# Nanobody mutations against a Sigma 54 modulation/S30EA-like ribosomal protein

The nanobody covered a surface of strands and adjoining loops, where hydrophobic side chains lay among lysines and acidic residues, on a Sigma 54 modulation/S30EA-like ribosomal protein from Microbacteriaceae. All structures and outcomes here were predicted, and none was measured.

Target: MQQLTYASKSIVTTDAVTEALLDLVTAIDRQEHSEAVTVPAFTDEGVLVEAKMTLDASSELVAVPVEVAVDDEAAMNEAVASAVEDIRSRIKNNRRTVARPVIEPDPEPYNYEEF

Starting nanobody: QVQLVESGGGLVQAGGSLRLSCAASGRTFSDYSMGWFRQAQGKEREFVATILWSRRLTYYTNSVKGRFTISRDDATNTVYLQMNSLKPEDTAIYYCAAGLKYSDISDWLRGGYDYWGQGTQVTVSS

In silico complex, binder last:
């Protein structure tokens, strides 16, 4: 379990979700957008909750290991698999956008200035 | 101080939808985290959903995952709970709550909120 600090708030989530989120923030860093992602989070008592986080290029995430006994491992495993799949899809989309030729109306200024 | 008034409860068939509203009054509420709790007859009050003051974080109890959405309108100082695909087990009195703490989710789930509304009844028939 990792305690993930975000915007002066903390969530507790799994190692797999934490790794995916850190990779996503890195992938977002080159974009002018924000993304709302849904992840499993856990209370100090190990109760599973669903957290929605808004991430953008200014987001800073810090992860520190913590020990939390999970109440419902089956629910955790399902939520983790779903969240990691979603985050990995977002990473791929962000990397594909960054790698595109400049011809598309990317957030670069010259496209907006024609207006 | 803060005064919370819930509305939008009622009787609905299973699979139906309701939208609860919580009008907050008093002072500026932009610094308040707000949420919903529910209490079924004969049970402990339980956490349903919360939206932090930053609006970048929302939390839901796992049993309402994908069915309920909390949202906030700063212009009207109102918090909403959109409840879709309602089930008989969602039957309860729904309470709005508010607090200023910069605490973790565990404090919010323990009912660490400073203010509570009177509640609104939601009844889901089979």

Numbering runs sequentially along each chain, without an antibody scheme. Initially, the binder's CDR2 and framework Y60 paired backbone to backbone with target E50, K52 and T54, while CDR3 reached target V49, D44 and E45. Each variant was built on, and compared with, the incumbent, the best design so far. All mutations were in the binder.

## 1. Y102N and S103L

In CDR3, Y102 grazed target K9, and S103 had no lasting contact. The pair was predicted to stabilize the complex and was kept. N102 packed against K9, and the backbone of L103 hydrogen-bonded to it. The loop probably fitted the lysine better, though neither mutation was tested alone.

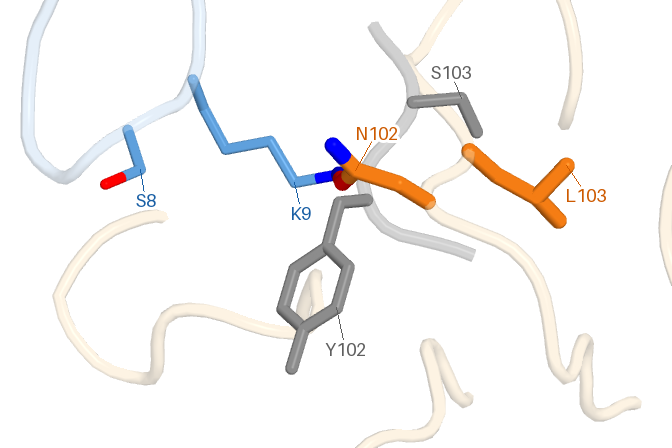
Y102N and S103L beside target S8 and K9, with old side chains gray, new ones orange and target residues blue. Here and below, any dashes link polar atoms that lie close in one sampled model; the text counts only contacts that most of the models share.

## 2. S54G

CDR2's S54 brushed target A7. Computed binding stayed about level, so the incumbent remained. Glycine made no stable contact, R56 stopped packing on target T54, and L103 lost its bond to target K9, which suggested that these interactions were individually dispensable.

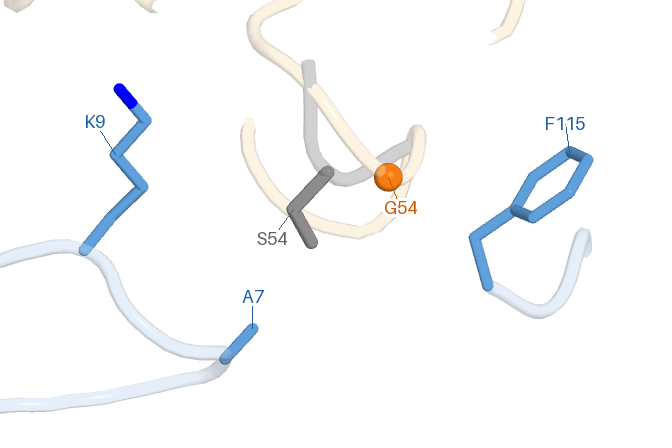
S54G with target A7, K9 and F115.

## 3. W53H

W53, also in CDR2, lay only lightly against target S8 and K9. With histidine, computed binding went up, and the mutation was adopted. H53 had no persistent contact, but binder L109 gained packing on target V49 while binder Y59 lost target I11. Removing a bulky, little-used ring may have let the binder settle differently.

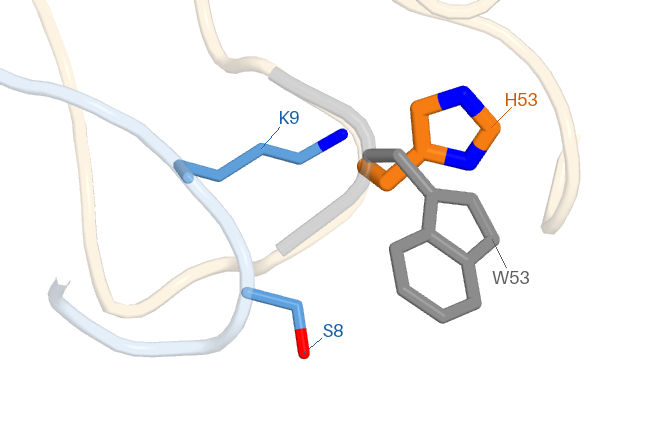
W53H near target S8 and K9.

## 4. L57M and Y59W

In CDR2, L57 packed against target Y6, K9 and I11, and Y59 against target V49 and A51. These mutations were predicted to destabilize the complex severely and were dropped. No reliable pose emerged. Both side chains remained hydrophobic, so the problem may have been the shape of the longer methionine or the larger tryptophan.

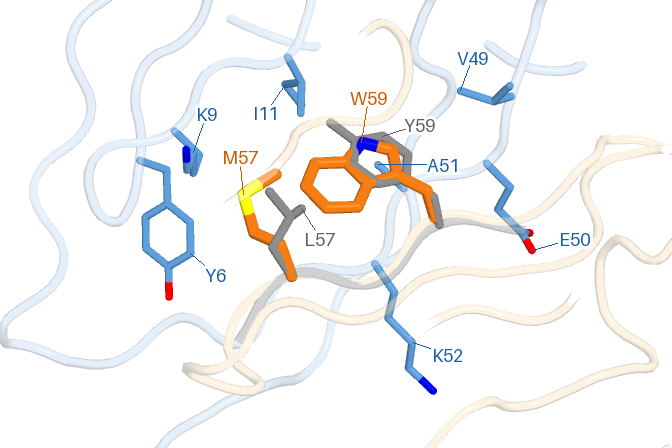
L57M and Y59W among target Y6, K9, I11 and V49 to K52.

## 5. T58A and L109I

CDR2's T58 paired with the backbone of target K52, and CDR3's L109 rested on target T43, V47 and V49. Computed binding went down, and the incumbent stood. A58 preserved the pairing, but I109 lost V47. Binder Y59 traded target V49 for I11, and binder L57 and N62 gained target M53 and L48, respectively. Isoleucine's earlier branching may have shortened its reach, although alanine could also have contributed.

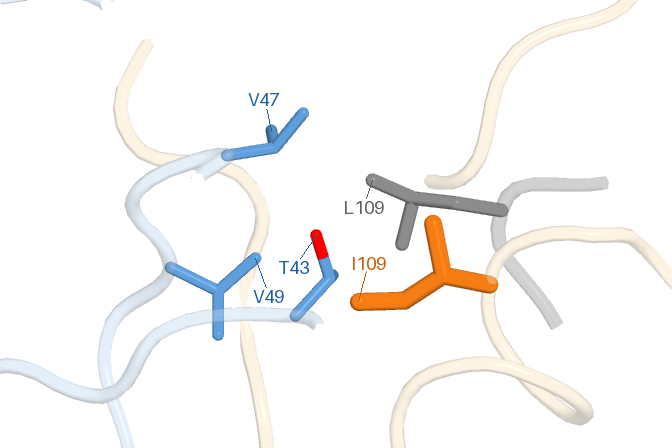
L109I against target T43, V47 and V49.

## 6. Y59F and S106P

Y59 covered target V49 and A51, while CDR3's S106 hydrogen-bonded to the backbone of target D44. Computed binding fell sharply, and the variant was discarded. Its placement was uncertain. Both mutations removed a hydroxyl, and proline also constrained the loop, so the seemingly mild phenylalanine could not be judged separately.

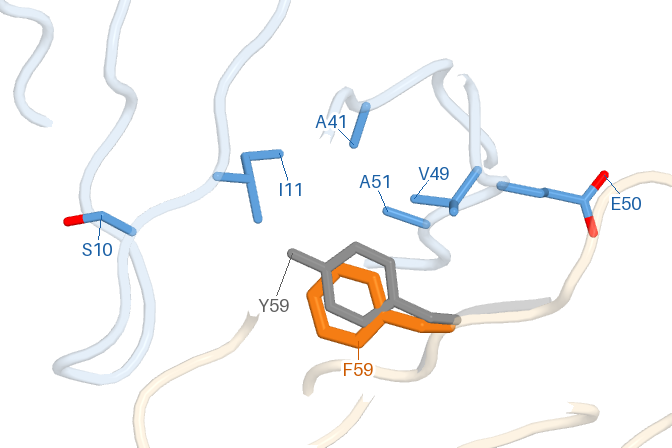
Y59F with target S10, I11, A41 and V49 to A51.

## 7. T58P and Y59M

These neighbors supplied backbone pairing with target K52 and packing on target V49 and A51. Replacing them was predicted to destabilize the complex greatly, so neither mutation was kept. The binder found no dependable position. Proline lacks an amide hydrogen and probably disrupted the pairing, while methionine gave up a flat packing surface.

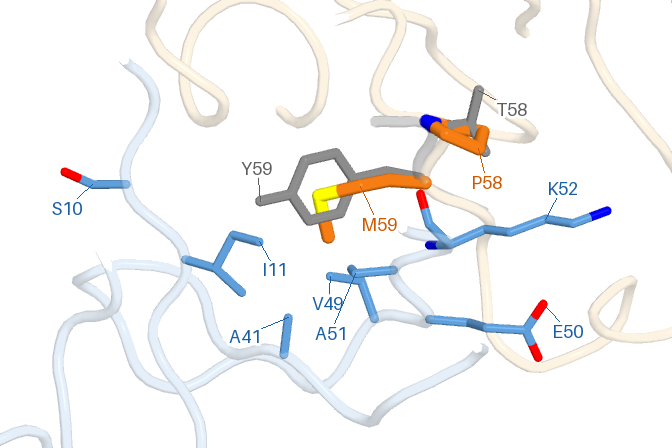
T58P and Y59M laid onto the earlier design's pose, with target S10, I11, A41 and V49 to K52.

## 8. L52M and R55A

In CDR2, L52 packed on target K9, and R55 skimmed target T54. Computed binding rose, making this variant the incumbent. M52 only brushed K9 and A55 made no lasting contact, so the contacts did not explain the gain. Removing a positive charge from a loop near target lysines may have helped.

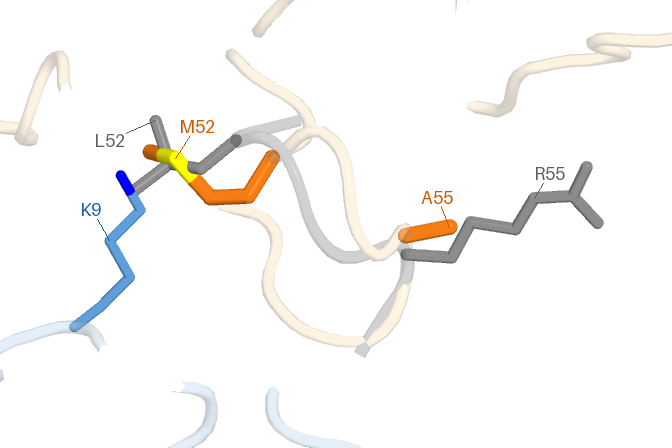
L52M and R55A with target K9.

## 9. R110K

CDR3's R110 formed a salt bridge with target D44. Lysine left computed binding essentially unchanged and was not adopted. It formed the same bridge, suggesting that either positive side chain suited this acidic loop.

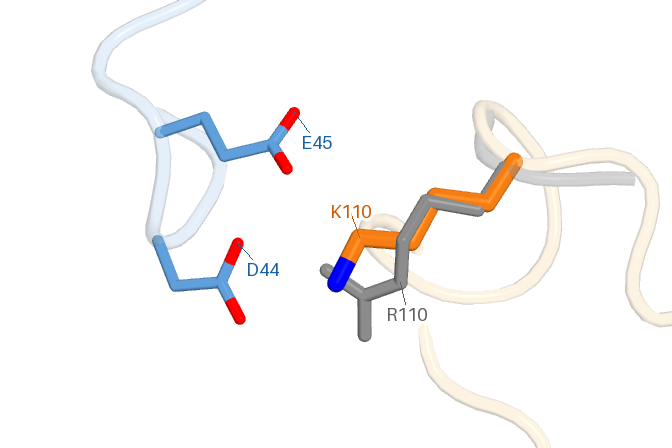
R110K beside target D44 and E45.

## 10. L100V and S106L

Within CDR3, L100 had no regular target contact, and S106 bonded to the backbone of target D44. A large destabilization was predicted, and the pair was set aside. No trustworthy pose remained. Leucine could not replace serine's side-chain hydrogen bond and may have crowded the site, though valine might also have reshaped CDR3.

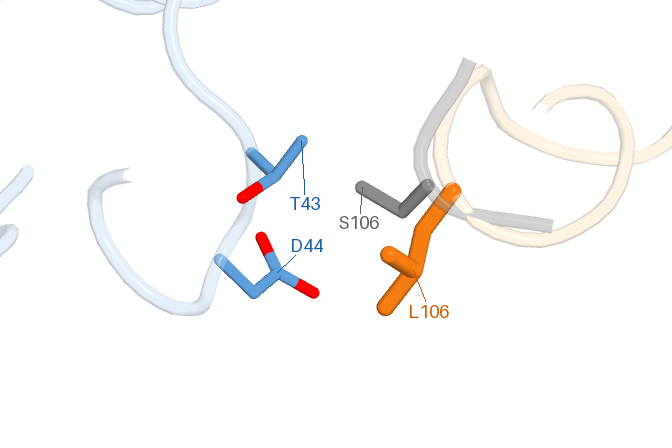
S106L next to target T43 and D44.

## 11. Y59N and S106D

Y59 lay over target V49 and A51, and S106 met the backbone of target D44. Computed binding dropped steeply, leaving the incumbent in place. The complex could not be modelled with confidence. Asparagine offered little hydrophobic cover, and aspartate brought negative charge toward an acidic loop; either could have been responsible.

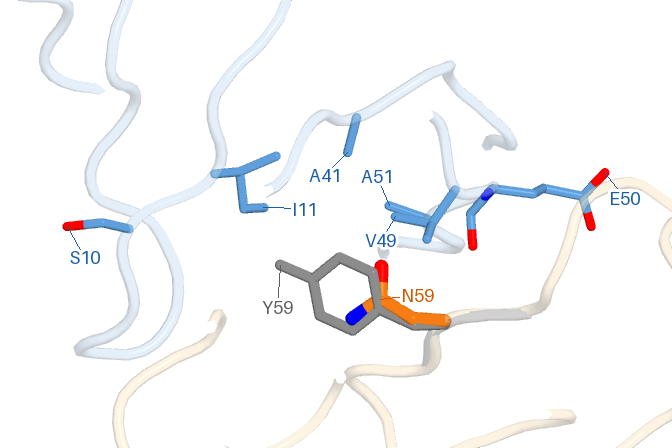
Y59N laid onto the earlier design's pose, with target S10, I11, A41 and V49 to A51.

## 12. L57S and T58L

L57 packed against target K9 and I11, beside T58's backbone pairing with target K52. The variant was predicted to destabilize the complex heavily and was rejected. It had no well-defined pose. Small, polar serine probably sacrificed the packing on I11, while leucine's effect at 58 remained unresolved.

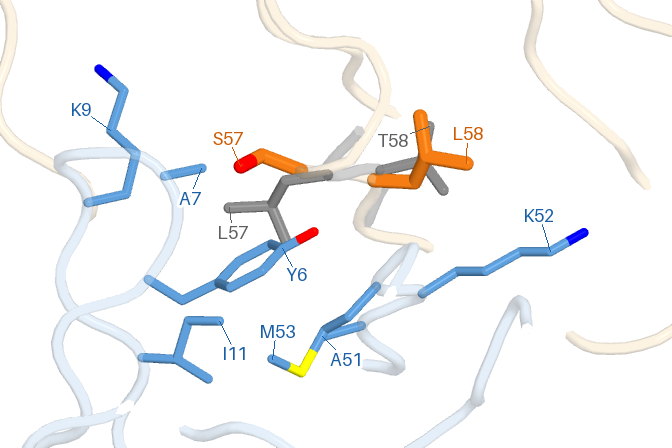
L57S and T58L laid onto the earlier design's pose, with target Y6, A7, K9, I11 and A51 to M53.

## 13. R56Y and L109P

CDR2's R56 packed on and hydrogen-bonded to target T54 and formed a salt bridge with target D56. L109 covered target T43, V47 and V49. Computed binding went far down, and the incumbent was retained. No convincing pose was found. Tyrosine lacked the charge for the bridge, and proline may have distorted CDR3 while shrinking its hydrophobic surface.

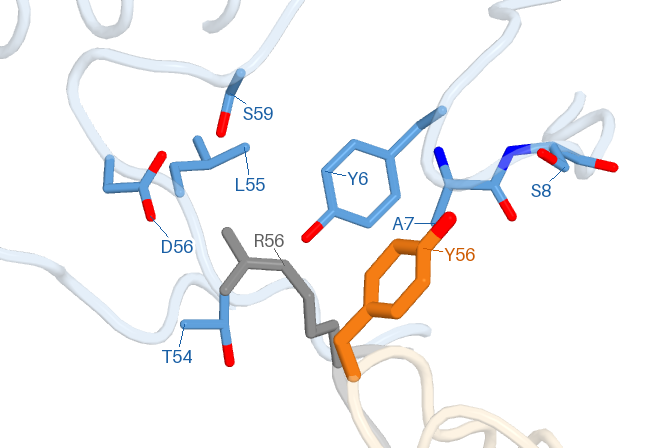
R56Y laid onto the earlier design's pose, with target Y6 to S8, T54 to D56 and S59.

## 14. T58E and N102S

T58 held target K52 through backbone pairing, and N102 by now only grazed target K9. The mutations were predicted to stabilize the complex, and both were carried forward. E58 kept the pairing and added packing and a salt bridge with K52, while S102 still touched K9 lightly. The new charge pair was the likelier cause, although it was not isolated.

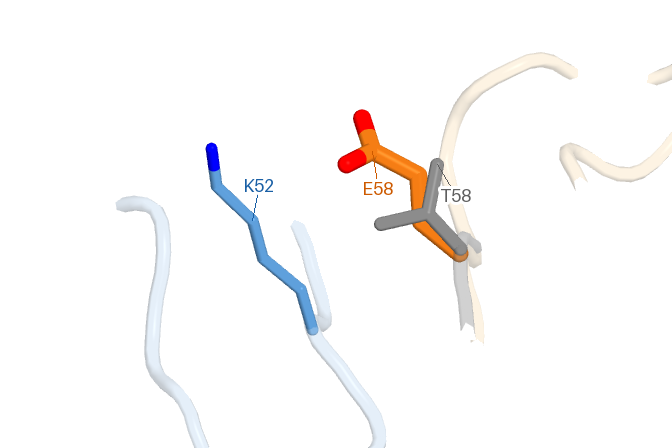
T58E alongside target K52.

## 15. R56Y and Y59D

Binder R56 packed on target Y6, paired with the backbone of target T54 and formed a salt bridge with target D56. Y59 covered target V49 and A51. Computed binding decreased drastically, so the incumbent stayed. The pose became unreliable, plausibly because tyrosine removed the bridge and aspartate put a charge against a hydrophobic patch.

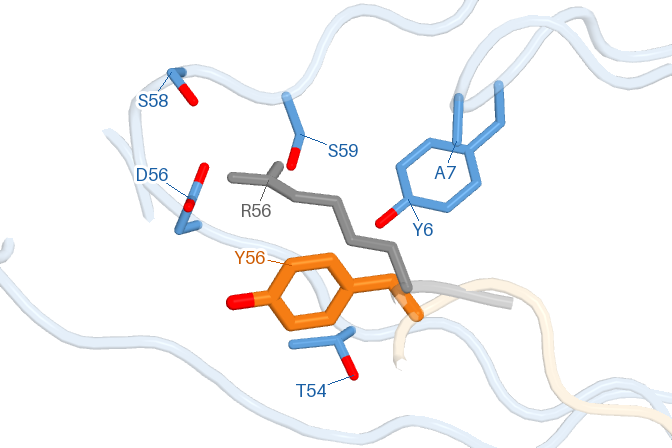
R56Y laid onto the earlier design's pose, with target Y6, A7, T54, D56, S58 and S59.

## The resulting design

Variant 14 was the best overall, with a confidently modelled interface and computed binding far above that of the start. It carried L52M, W53H, R55A, T58E, Y102S and S103L.

Final nanobody: QVQLVESGGGLVQAGGSLRLSCAASGRTFSDYSMGWFRQAQGKEREFVATIMHSARLEYYTNSVKGRFTISRDDATNTVYLQMNSLKPEDTAIYYCAAGLKSLDISDWLRGGYDYWGQGTQVTVSS

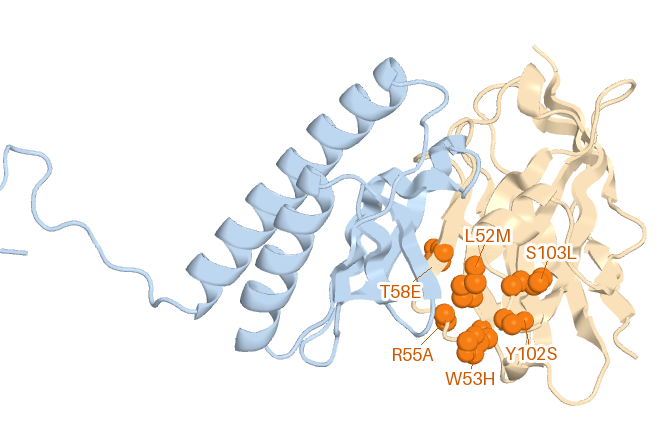
The final complex, with the target pale blue, the binder pale orange and side chains that differ from the start as orange spheres.

## What the predictions favored

The predictions favored backbone pairing from binder positions 56, 58 and 60 to target T54, K52 and E50. Hydrophobic side chains accompanied it: binder L57 on target K9 and I11, Y59 on target V49 and A51, and I105 and L109 around target T43 and V49.

Complementary charges suited the surrounding sites, with arginine at binder 56 for target D56, glutamate at 58 for target K52, and arginine or lysine at 110 for target D44. A small hydrogen-bonding serine at binder 106 fitted the D44 backbone, and the backbones of binder K101 and L103 engaged target K9. Lightly engaged binder positions 53, 55 and 102 accepted smaller residues.

The predictions argued against replacing binder R56, L57, Y59 or S106, and against proline at 58, 106 or 109. Every variant containing such a mutation lost its defined pose, but each carried two mutations, so these warnings were firmer for the combinations than for any single substitution.